The target here is the RNA-binding protein Hfq from an unclassified Paenibacillus, possibly a single domain of it. The binder is a 92-residue minibinder. Nobody has measured any affinities for these designs: the structures are models, and every statement about binding is a prediction.

Target sequence: MKHNKPIIQDHFLNQCRKERTLLRIYLKNGVPINGHLTEYDSFTLLILDNGKQHFIYKQAVASIIPVKPIILPPMEILEHGDRQDRFFTQCQAGKIPLTVYLISGKPLIGTISHFDTFTMVLNGKGGQQSFIYKHAVSTISPARKVTIK
Starting design: SEKRKEDLKYIANNLIRLAEHAKKHRGKKNPELKRALDEFLRELEEVKKRGEVNASTVRRFIEKLEKILKKYAPEYMEVLELIKMAYEEVLQ

Predicted complex (target, then binder):
């Protein structure tokens, strides 16, 4: 069975666009951009910020934090995933707090609720939802040791 | 007690990772922080090499790192608090 396709990313971005949710977008260099998502495709995001447009390549994005959490569909359990899938599944099932160290140097803390091939979603303190591109992740440190079955 | 020993080693490794991360991203602009983290890392690695990772030793290093981060890099205190919570769970 293949990795999860970008199902979670597609749901997250589409819902952000439909609801015009205010987003805080952190680039890989740590620079924040605020605004709402107006359009997107496989490689790009178009953000509107008080009349100013930002055309952003997804490769430059580390994380996206919506002001209001996005409701995502339940994930199916992958019984035959690779090591990465099994790691995330175990962290998700055990509700294991993770520290996600971004290449920008910023740590993000939370439990993983959703993931797909390119992205993961953390639920953090105070109900903060962090949508994270895996390409921006340096290291993930579970608070407790994870045994991959 | 073998499980507790393994869990304490795991916590020590997370302290090392946090210290290394803080040094990498904040140490260049703050020589005092870099020096404190270098000393922290050297001491904890020696304890690991001697097989002396136990509850009192890990607590001592948690407290050492806490002092360093509160003074020089408080933005990392949230990560240390998570490690502290995991440490307390191991002791229960």

The starting design sits on the target with two helices, the first and the fourth. From helix 1, Tyr10 covers the target's Pro142, Arg144 and Lys145, Asn14 hydrogen-bonds to the backbone of Pro142, and Arg17 and His21 lie against Tyr101. From helix 4, Tyr76, Val79 and Leu82 cover a greasy strip formed by the target's Pro97, Thr99, Pro107, Ile109 and Ala143. Two salt bridges sit further out: binder Glu6 with target Lys145, and binder Glu89 with target Arg144.

The first candidate carries p.Tyr10Val. Tyr10 also hydrogen-bonds to the backbone of the target's Pro142. The p.Tyr10Val variant's affinity for the target is estimated to be far lower than that of the working design, which stays as it is. Val10 only grazes Ala143 and Lys145, and contacts made by Arg17, Ala86 and Glu89 disappear too. Valine is probably too small to replace the ring.

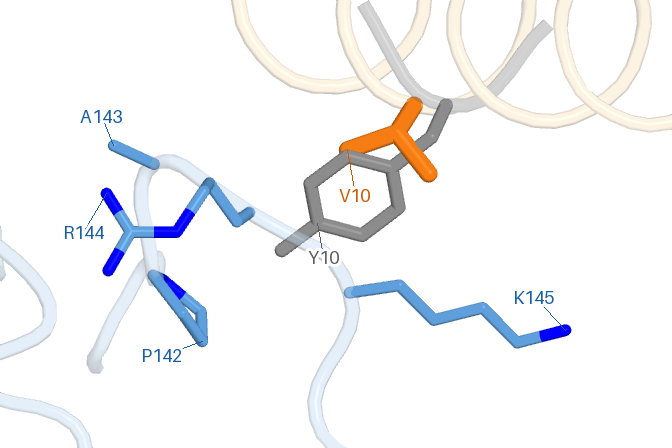
Close-up of p.Tyr10Val, with the old side chain in gray, the new one in orange and the target's Pro142, Ala143, Arg144 and Lys145 in blue. Throughout, dashed lines are the polar contacts of just the one model drawn; a bond that most other predictions lack is treated as absent in the text.

The next candidate pairs p.Ile11Gln with p.Arg17Ile. Ile11 has no steady contact with the target, while Arg17 lies on Tyr101 and hydrogen-bonds to Ser141. Model output for the pair: improved binding to the target, so both edits are carried forward. Gln11 now hydrogen-bonds to the backbone of Ala143, and Ile17 stays on Tyr101. His21 loses its contacts with Gly105. A plausible reading is that a polar group suits position 11 and a greasy one suits position 17, but the edits aren't separated.

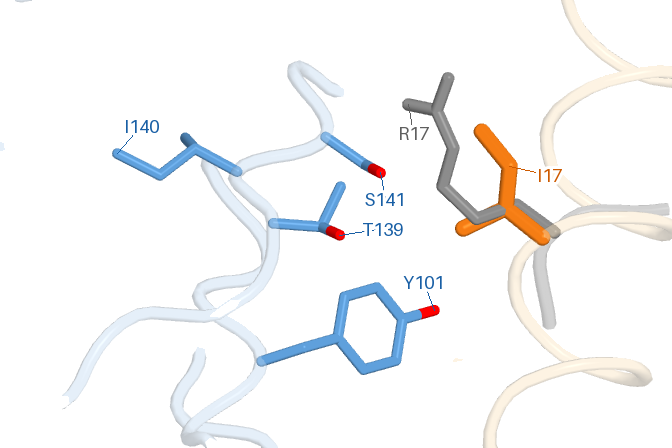
Close-up of p.Arg17Ile beside the target's Tyr101, Thr139, Ile140 and Ser141.

Now three edits together: p.Asn14Tyr, p.His25Phe and p.Ala86Arg. Asn14 hydrogen-bonds to the backbone of Pro142, His25 rests on Ser104 and Gly105, and Ala86 just brushes Ala143. This triple in the binder is expected to lower affinity for the target by a large margin, and the working design is kept. Oddly, the contacts look richer: Tyr14 reaches Thr99, Ser141, Pro142 and Ala143, and Phe25 adds Ile103. Arg86, however, lies against the target's Arg144, and two like charges side by side may be part of the cost.

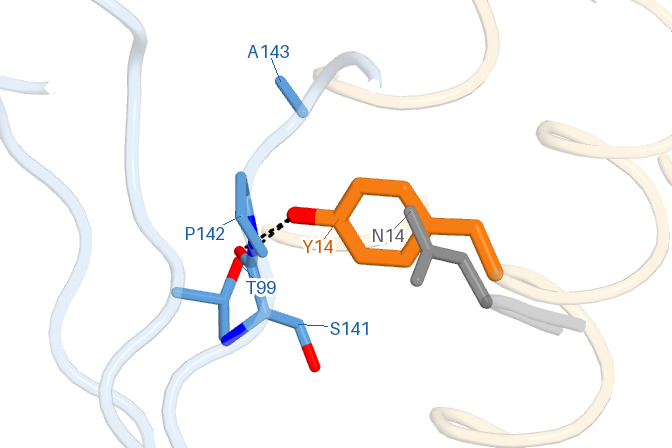
Close-up of p.Asn14Tyr with the target's Thr99, Ser141, Pro142 and Ala143.

Another triple follows: p.Gln11Arg, p.Asn14Thr and p.Ile17Leu. In the working design, Gln11 and Asn14 hydrogen-bond to the backbones of Ala143 and Pro142, and Ile17 covers Tyr101. The triple variant's affinity for the target is estimated to be lower than that of the working design, so it is dropped. Arg11 keeps its hydrogen bond and Leu17 gains Thr139, but Thr14 loses the bond to Pro142 and Tyr10 slips off that same proline. The lost polar contact may matter, though the triple can't prove it.

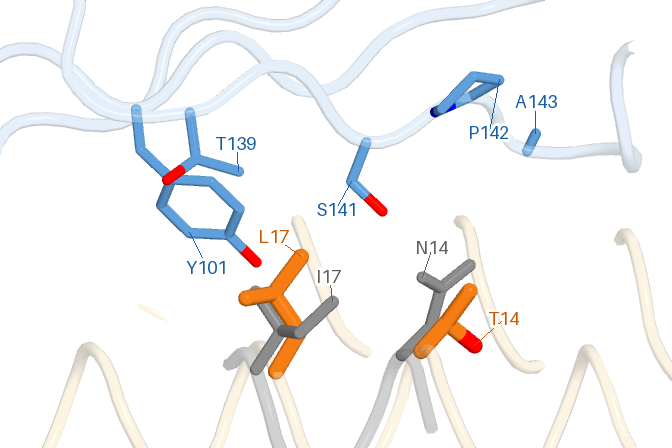
Close-up of p.Ile17Leu and p.Asn14Thr with the target's Tyr101, Thr139, Ser141, Pro142 and Ala143.

This candidate combines p.Asn54Thr, in a loop away from the target, with p.Ala86Gly on helix 4, where Ala86 skims Ala143. Model output for the pair: impaired binding to the target, and neither edit is kept. Thr54 still touches nothing and Gly86 loses even the light contact. Glycine tends to loosen helices, which may contribute.

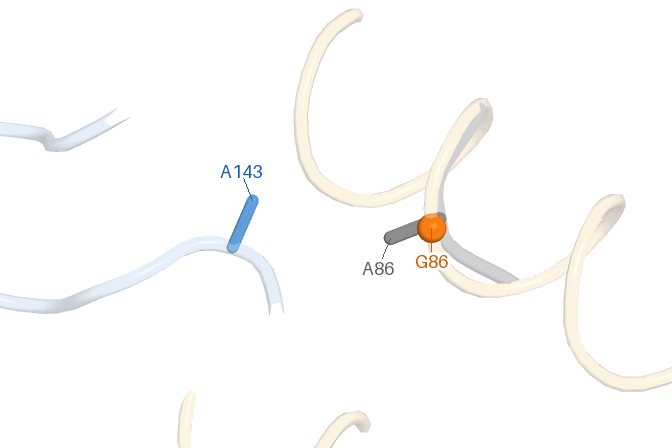
Close-up of p.Ala86Gly near the target's Ala143.

Next, p.Asp7Glu alone, on helix 1. Asp7 has no steady contact with the target. The edit in the binder is expected to leave affinity for the target about intact, and the working design doesn't change. Glu7 makes no contact either, and the charge is the same, so there is little here to shift the prediction.

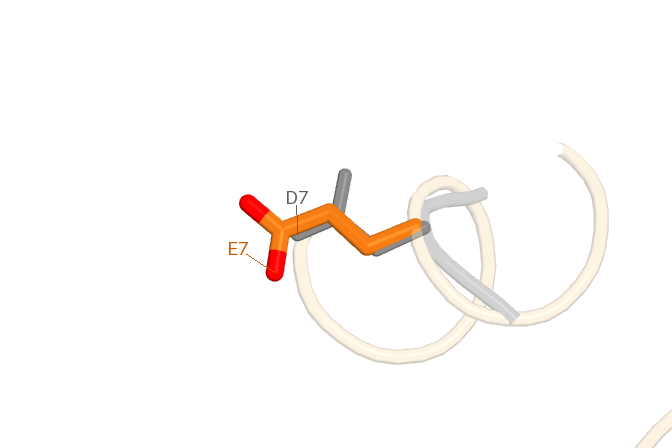
Close-up of p.Asp7Glu, with no target residue near enough to be drawn.

Then p.Lys9Glu with p.His21Asn. Lys9 touches nothing steadily; His21 lies on Tyr101 and hydrogen-bonds to Thr139. The double variant's affinity for the target is estimated to be close to that of the working design, which is retained. Asn21 keeps Tyr101 and picks up Gly105 but gives up the Thr139 bond, while the binder's Lys24 and His25 gain contacts at Ile103, Ser104 and Lys106. Gains and losses may simply offset.

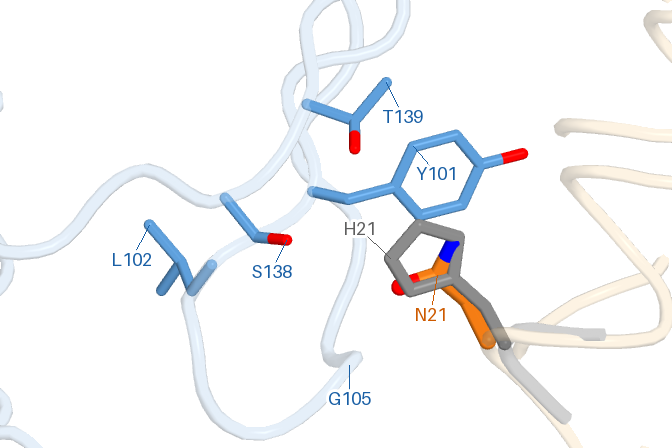
Close-up of p.His21Asn, paired here with p.Lys9Glu, with the target's Tyr101, Leu102, Gly105, Ser138 and Thr139.

The same asparagine returns with a different partner: p.Asp7Glu plus p.His21Asn. The old contacts are as before, with none at Asp7 and Tyr101 and Thr139 at His21. Model output for the pair: essentially unaltered binding to the target, so the working design stands. The contact changes repeat those of the previous candidate, which suggests that Asn21 is tolerated without being an advantage.

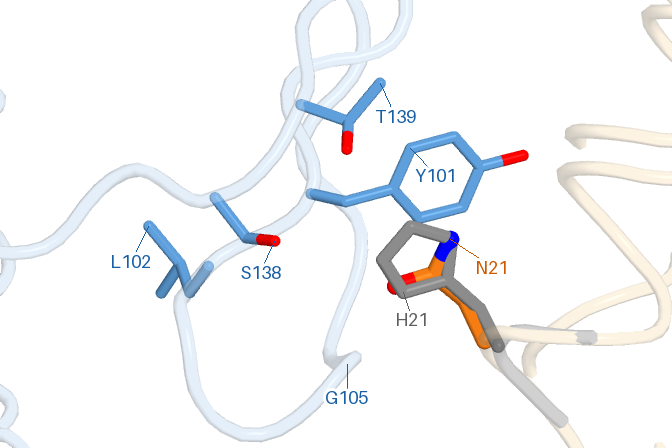
Close-up of p.His21Asn, paired here with p.Asp7Glu, with the target's Tyr101, Leu102, Gly105, Ser138 and Thr139.

On helix 4, p.Leu82Val trims a side chain that rests on Pro97 and Ala143. This edit in the binder is expected to leave affinity for the target much as it was, and it isn't adopted. Val82 shifts to Ile109 instead. It is still greasy against a greasy patch, which may be why so little changes.

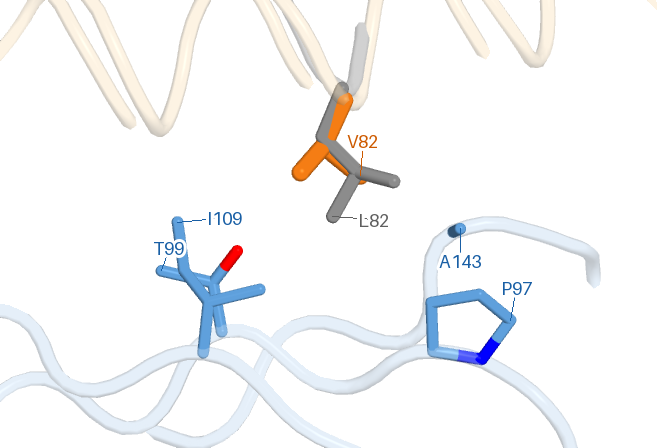
Close-up of p.Leu82Val with the target's Pro97, Thr99, Ile109 and Ala143.

Three edits again: p.Ser56Glu and p.Phe61Gly on helix 3, and p.Ala86Thr on helix 4. Neither helix 3 residue touches the target, and Ala86 only skims Ala143. The triple variant's affinity for the target is estimated to be higher than that of the working design, and all three edits are carried forward. Thr86 makes just light contact with Ala143 and Arg144, and the helix 3 positions still make none. The contacts don't explain the gain, and nothing shows which edit matters.

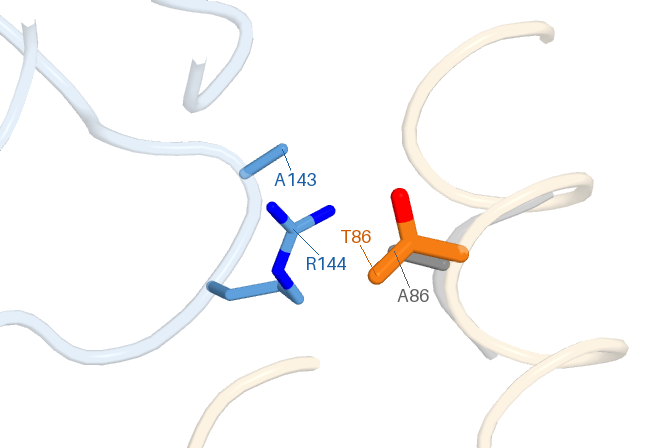
Close-up of p.Ala86Thr near the target's Ala143 and Arg144.

The following candidate has p.Glu6Ala, p.Tyr76His and p.Leu82Ser. By now Glu6 has no steady contact, Tyr76 lies on Pro107 and hydrogen-bonds to the backbone of Gly105, and Leu82 covers Pro97, Ile109 and Ala143. Model output for the triple: impaired binding to the target, so the working design remains. His76 preserves both contacts of Tyr76, but Ser82 only skims its three neighbors and Val79 loses Ile109. A small polar side chain probably suits that greasy patch poorly.

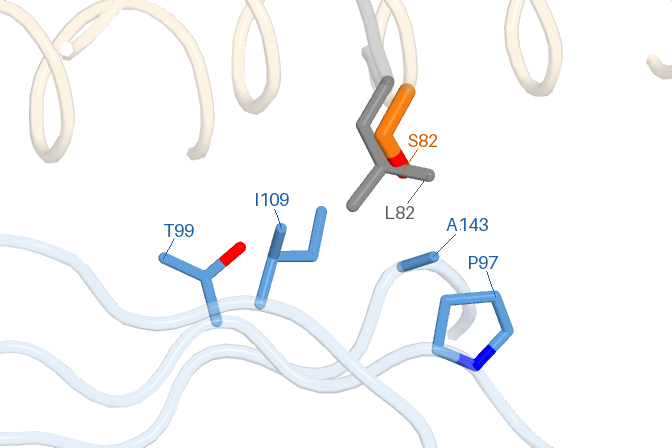
Close-up of p.Leu82Ser with the target's Pro97, Thr99, Ile109 and Ala143.

Next is p.Glu78Pro, replacing a helix 4 residue that leans on Ile109. The edit in the binder is expected to leave affinity for the target roughly intact, and the working design is kept. Pro78 has only a faint contact with Ile109. Glu78's contact therefore seems to count for little, but proline often disrupts helices, so I'd treat this neutral forecast cautiously.

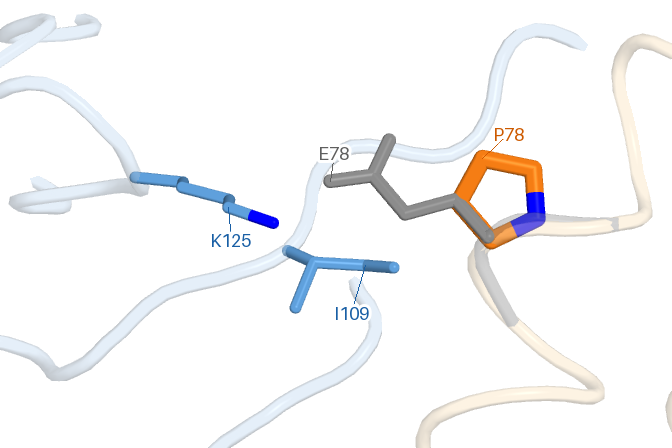
Close-up of p.Glu78Pro with the target's Ile109 and Lys125.

Back on helix 1, p.His21Val is tried alone. His21 lies on Tyr101 and hydrogen-bonds to Thr139. The p.His21Val variant's affinity for the target is estimated to be higher than that of the working design, and the edit is carried forward. Val21 stays on Tyr101 without the Thr139 bond, while His25 now hydrogen-bonds to the backbone of Ser104 and Tyr76 reaches Gly105. A greasy side chain likely suits the face of Tyr101.

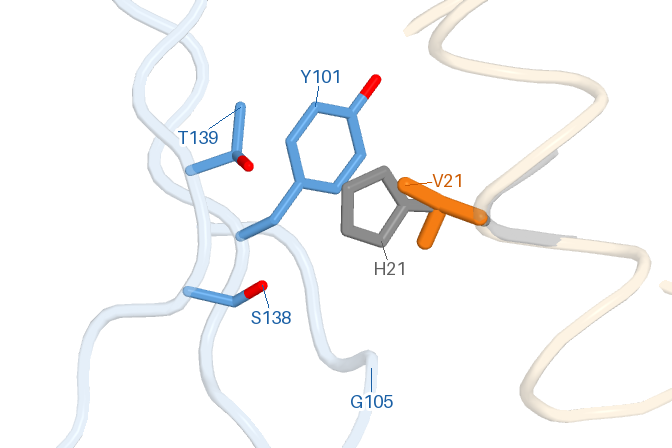
Close-up of p.His21Val with the target's Tyr101, Gly105, Ser138 and Thr139.

Position 10 comes up again with p.Tyr10Phe. Tyr10 now covers Pro142, Ala143, Arg144 and Lys145 and hydrogen-bonds to the backbones of Pro142 and Arg144. Model output for p.Tyr10Phe: nearly unaltered binding to the target, so the working design keeps its tyrosine. Phe10 covers the same four residues without the hydrogen bonds, which suggests that the ring does most of the work.

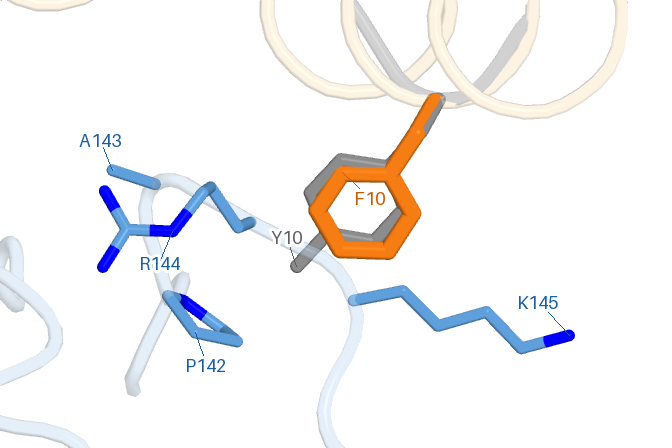
Close-up of p.Tyr10Phe with the target's Pro142, Ala143, Arg144 and Lys145.

Now p.Val21Ile, p.Leu82Phe and p.Thr86Ile together. Val21 lies on Tyr101, Leu82 on Pro97, Ile109 and Ala143, and Thr86 lightly touches Ala143 and Arg144. This triple in the binder is expected to lower affinity for the target sharply, and it is discarded. Ile21 and Phe82 keep their neighbors and Ile86 settles on Ala143, but Val79 loses Ile109. The added bulk may crowd the helix, though the edits can't be told apart.

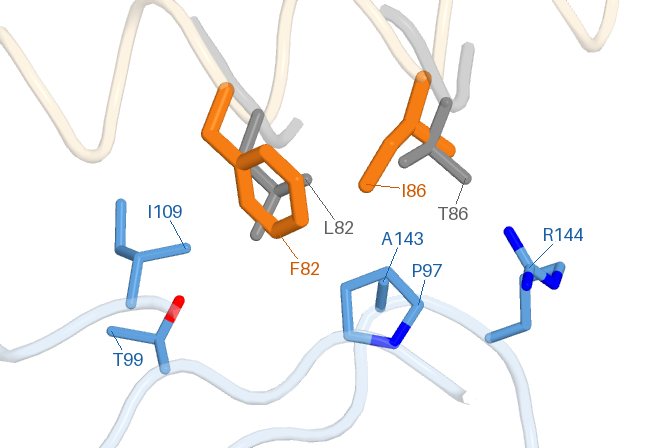
Close-up of p.Leu82Phe and p.Thr86Ile with the target's Pro97, Thr99, Ile109, Ala143 and Arg144.

At the rim, p.Arg26Lys joins p.Glu75Lys. Arg26 just reaches Ser104, and Glu75 just reaches Pro107. The double variant's affinity for the target is estimated to be close to that of the working design, which is unchanged. Lys26 touches nothing steadily, and Lys75 only brushes Gly105, Lys106 and Pro107. Contacts this slight probably carry little weight, even when a charge flips.

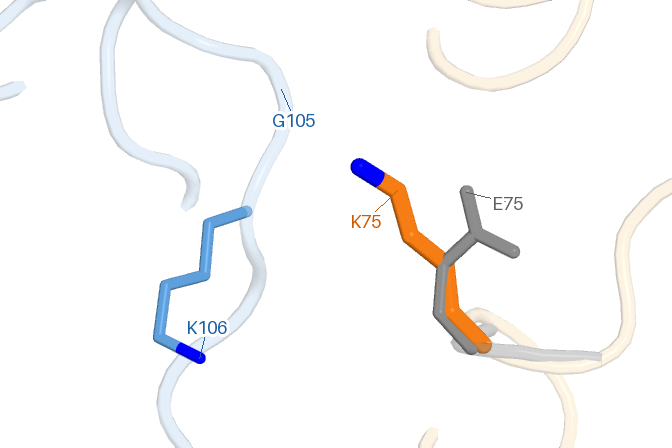
Close-up of p.Glu75Lys with the target's Gly105 and Lys106.

This candidate joins p.His25Leu and p.Leu82Ile. His25 rests on Ser104 and Gly105 and hydrogen-bonds to the backbone of Ser104; Leu82 covers Pro97, Ile109 and Ala143. Model output for the pair: severely impaired binding to the target, so neither edit is kept. Leu25 retains only Gly105 and Ile82 only Ile109, while Tyr10 loses Pro142. Asn14 and Leu18 gain contacts that evidently don't compensate in the model. Leucine cannot replace histidine's side-chain hydrogen bond, one possible factor.

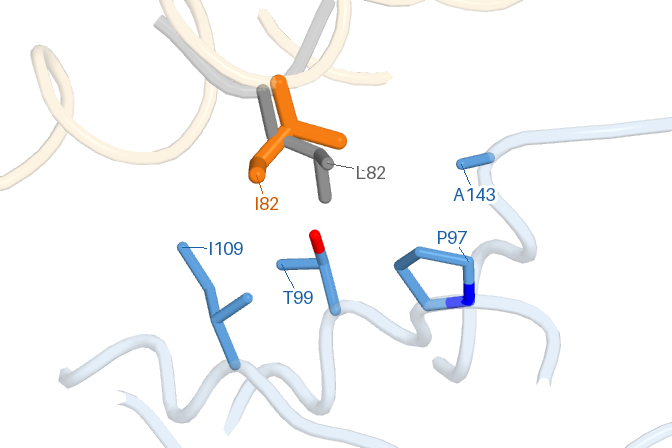
Close-up of p.Leu82Ile with the target's Pro97, Thr99, Ile109 and Ala143.

That leaves the p.His21Val design as the overall best, predicted to bind far more strongly than the starting design. It carries p.Ile11Gln, p.Arg17Ile, p.His21Val, p.Ser56Glu, p.Phe61Gly and p.Ala86Thr.

Final design: SEKRKEDLKYQANNLIILAEVAKKHRGKKNPELKRALDEFLRELEEVKKRGEVNAETVRRGIEKLEKILKKYAPEYMEVLELIKMTYEEVLQ

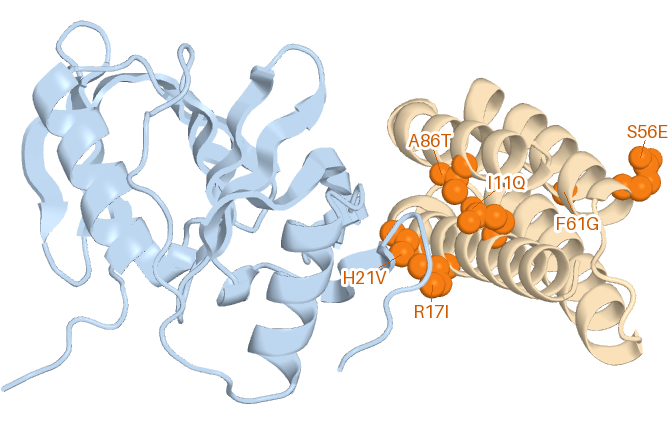
The whole final complex, with the target in pale blue, the binder in pale orange and the side chains that differ from the start as orange spheres.

So what does this target want from a binder? The predictions favor an aromatic ring at position 10, over the target's Pro142 to Lys145: phenylalanine holds up, valine does not. They favor a compact greasy side chain at 21, against the target's Tyr101, where valine alone beats histidine and asparagine merely gets by. Isoleucine at 17 suits the same tyrosine, though it arrived alongside Gln11.

Polar side chains seem useful where the target's backbone is within reach: Gln11 at Ala143, Asn14 at Pro142 and His25 at Ser104. The replacements tried at 14 and 25 all sit in losing combinations, so keeping Asn14 and His25 is the cautious choice, not a proven need.

On helix 4, Tyr76, Val79 and Leu82 cover the greasy strip from Pro97 to Ile109 and Ala143. Valine is tolerated at 82; serine, phenylalanine and isoleucine appear only in losing company. At 86, threonine came in with a winning set, while arginine, glycine and isoleucine came with losing ones. I'd avoid shrinking the ring at 10, be wary of a positive charge beside the target's Arg144, and spend little effort on rim contacts such as those at 26 and 75.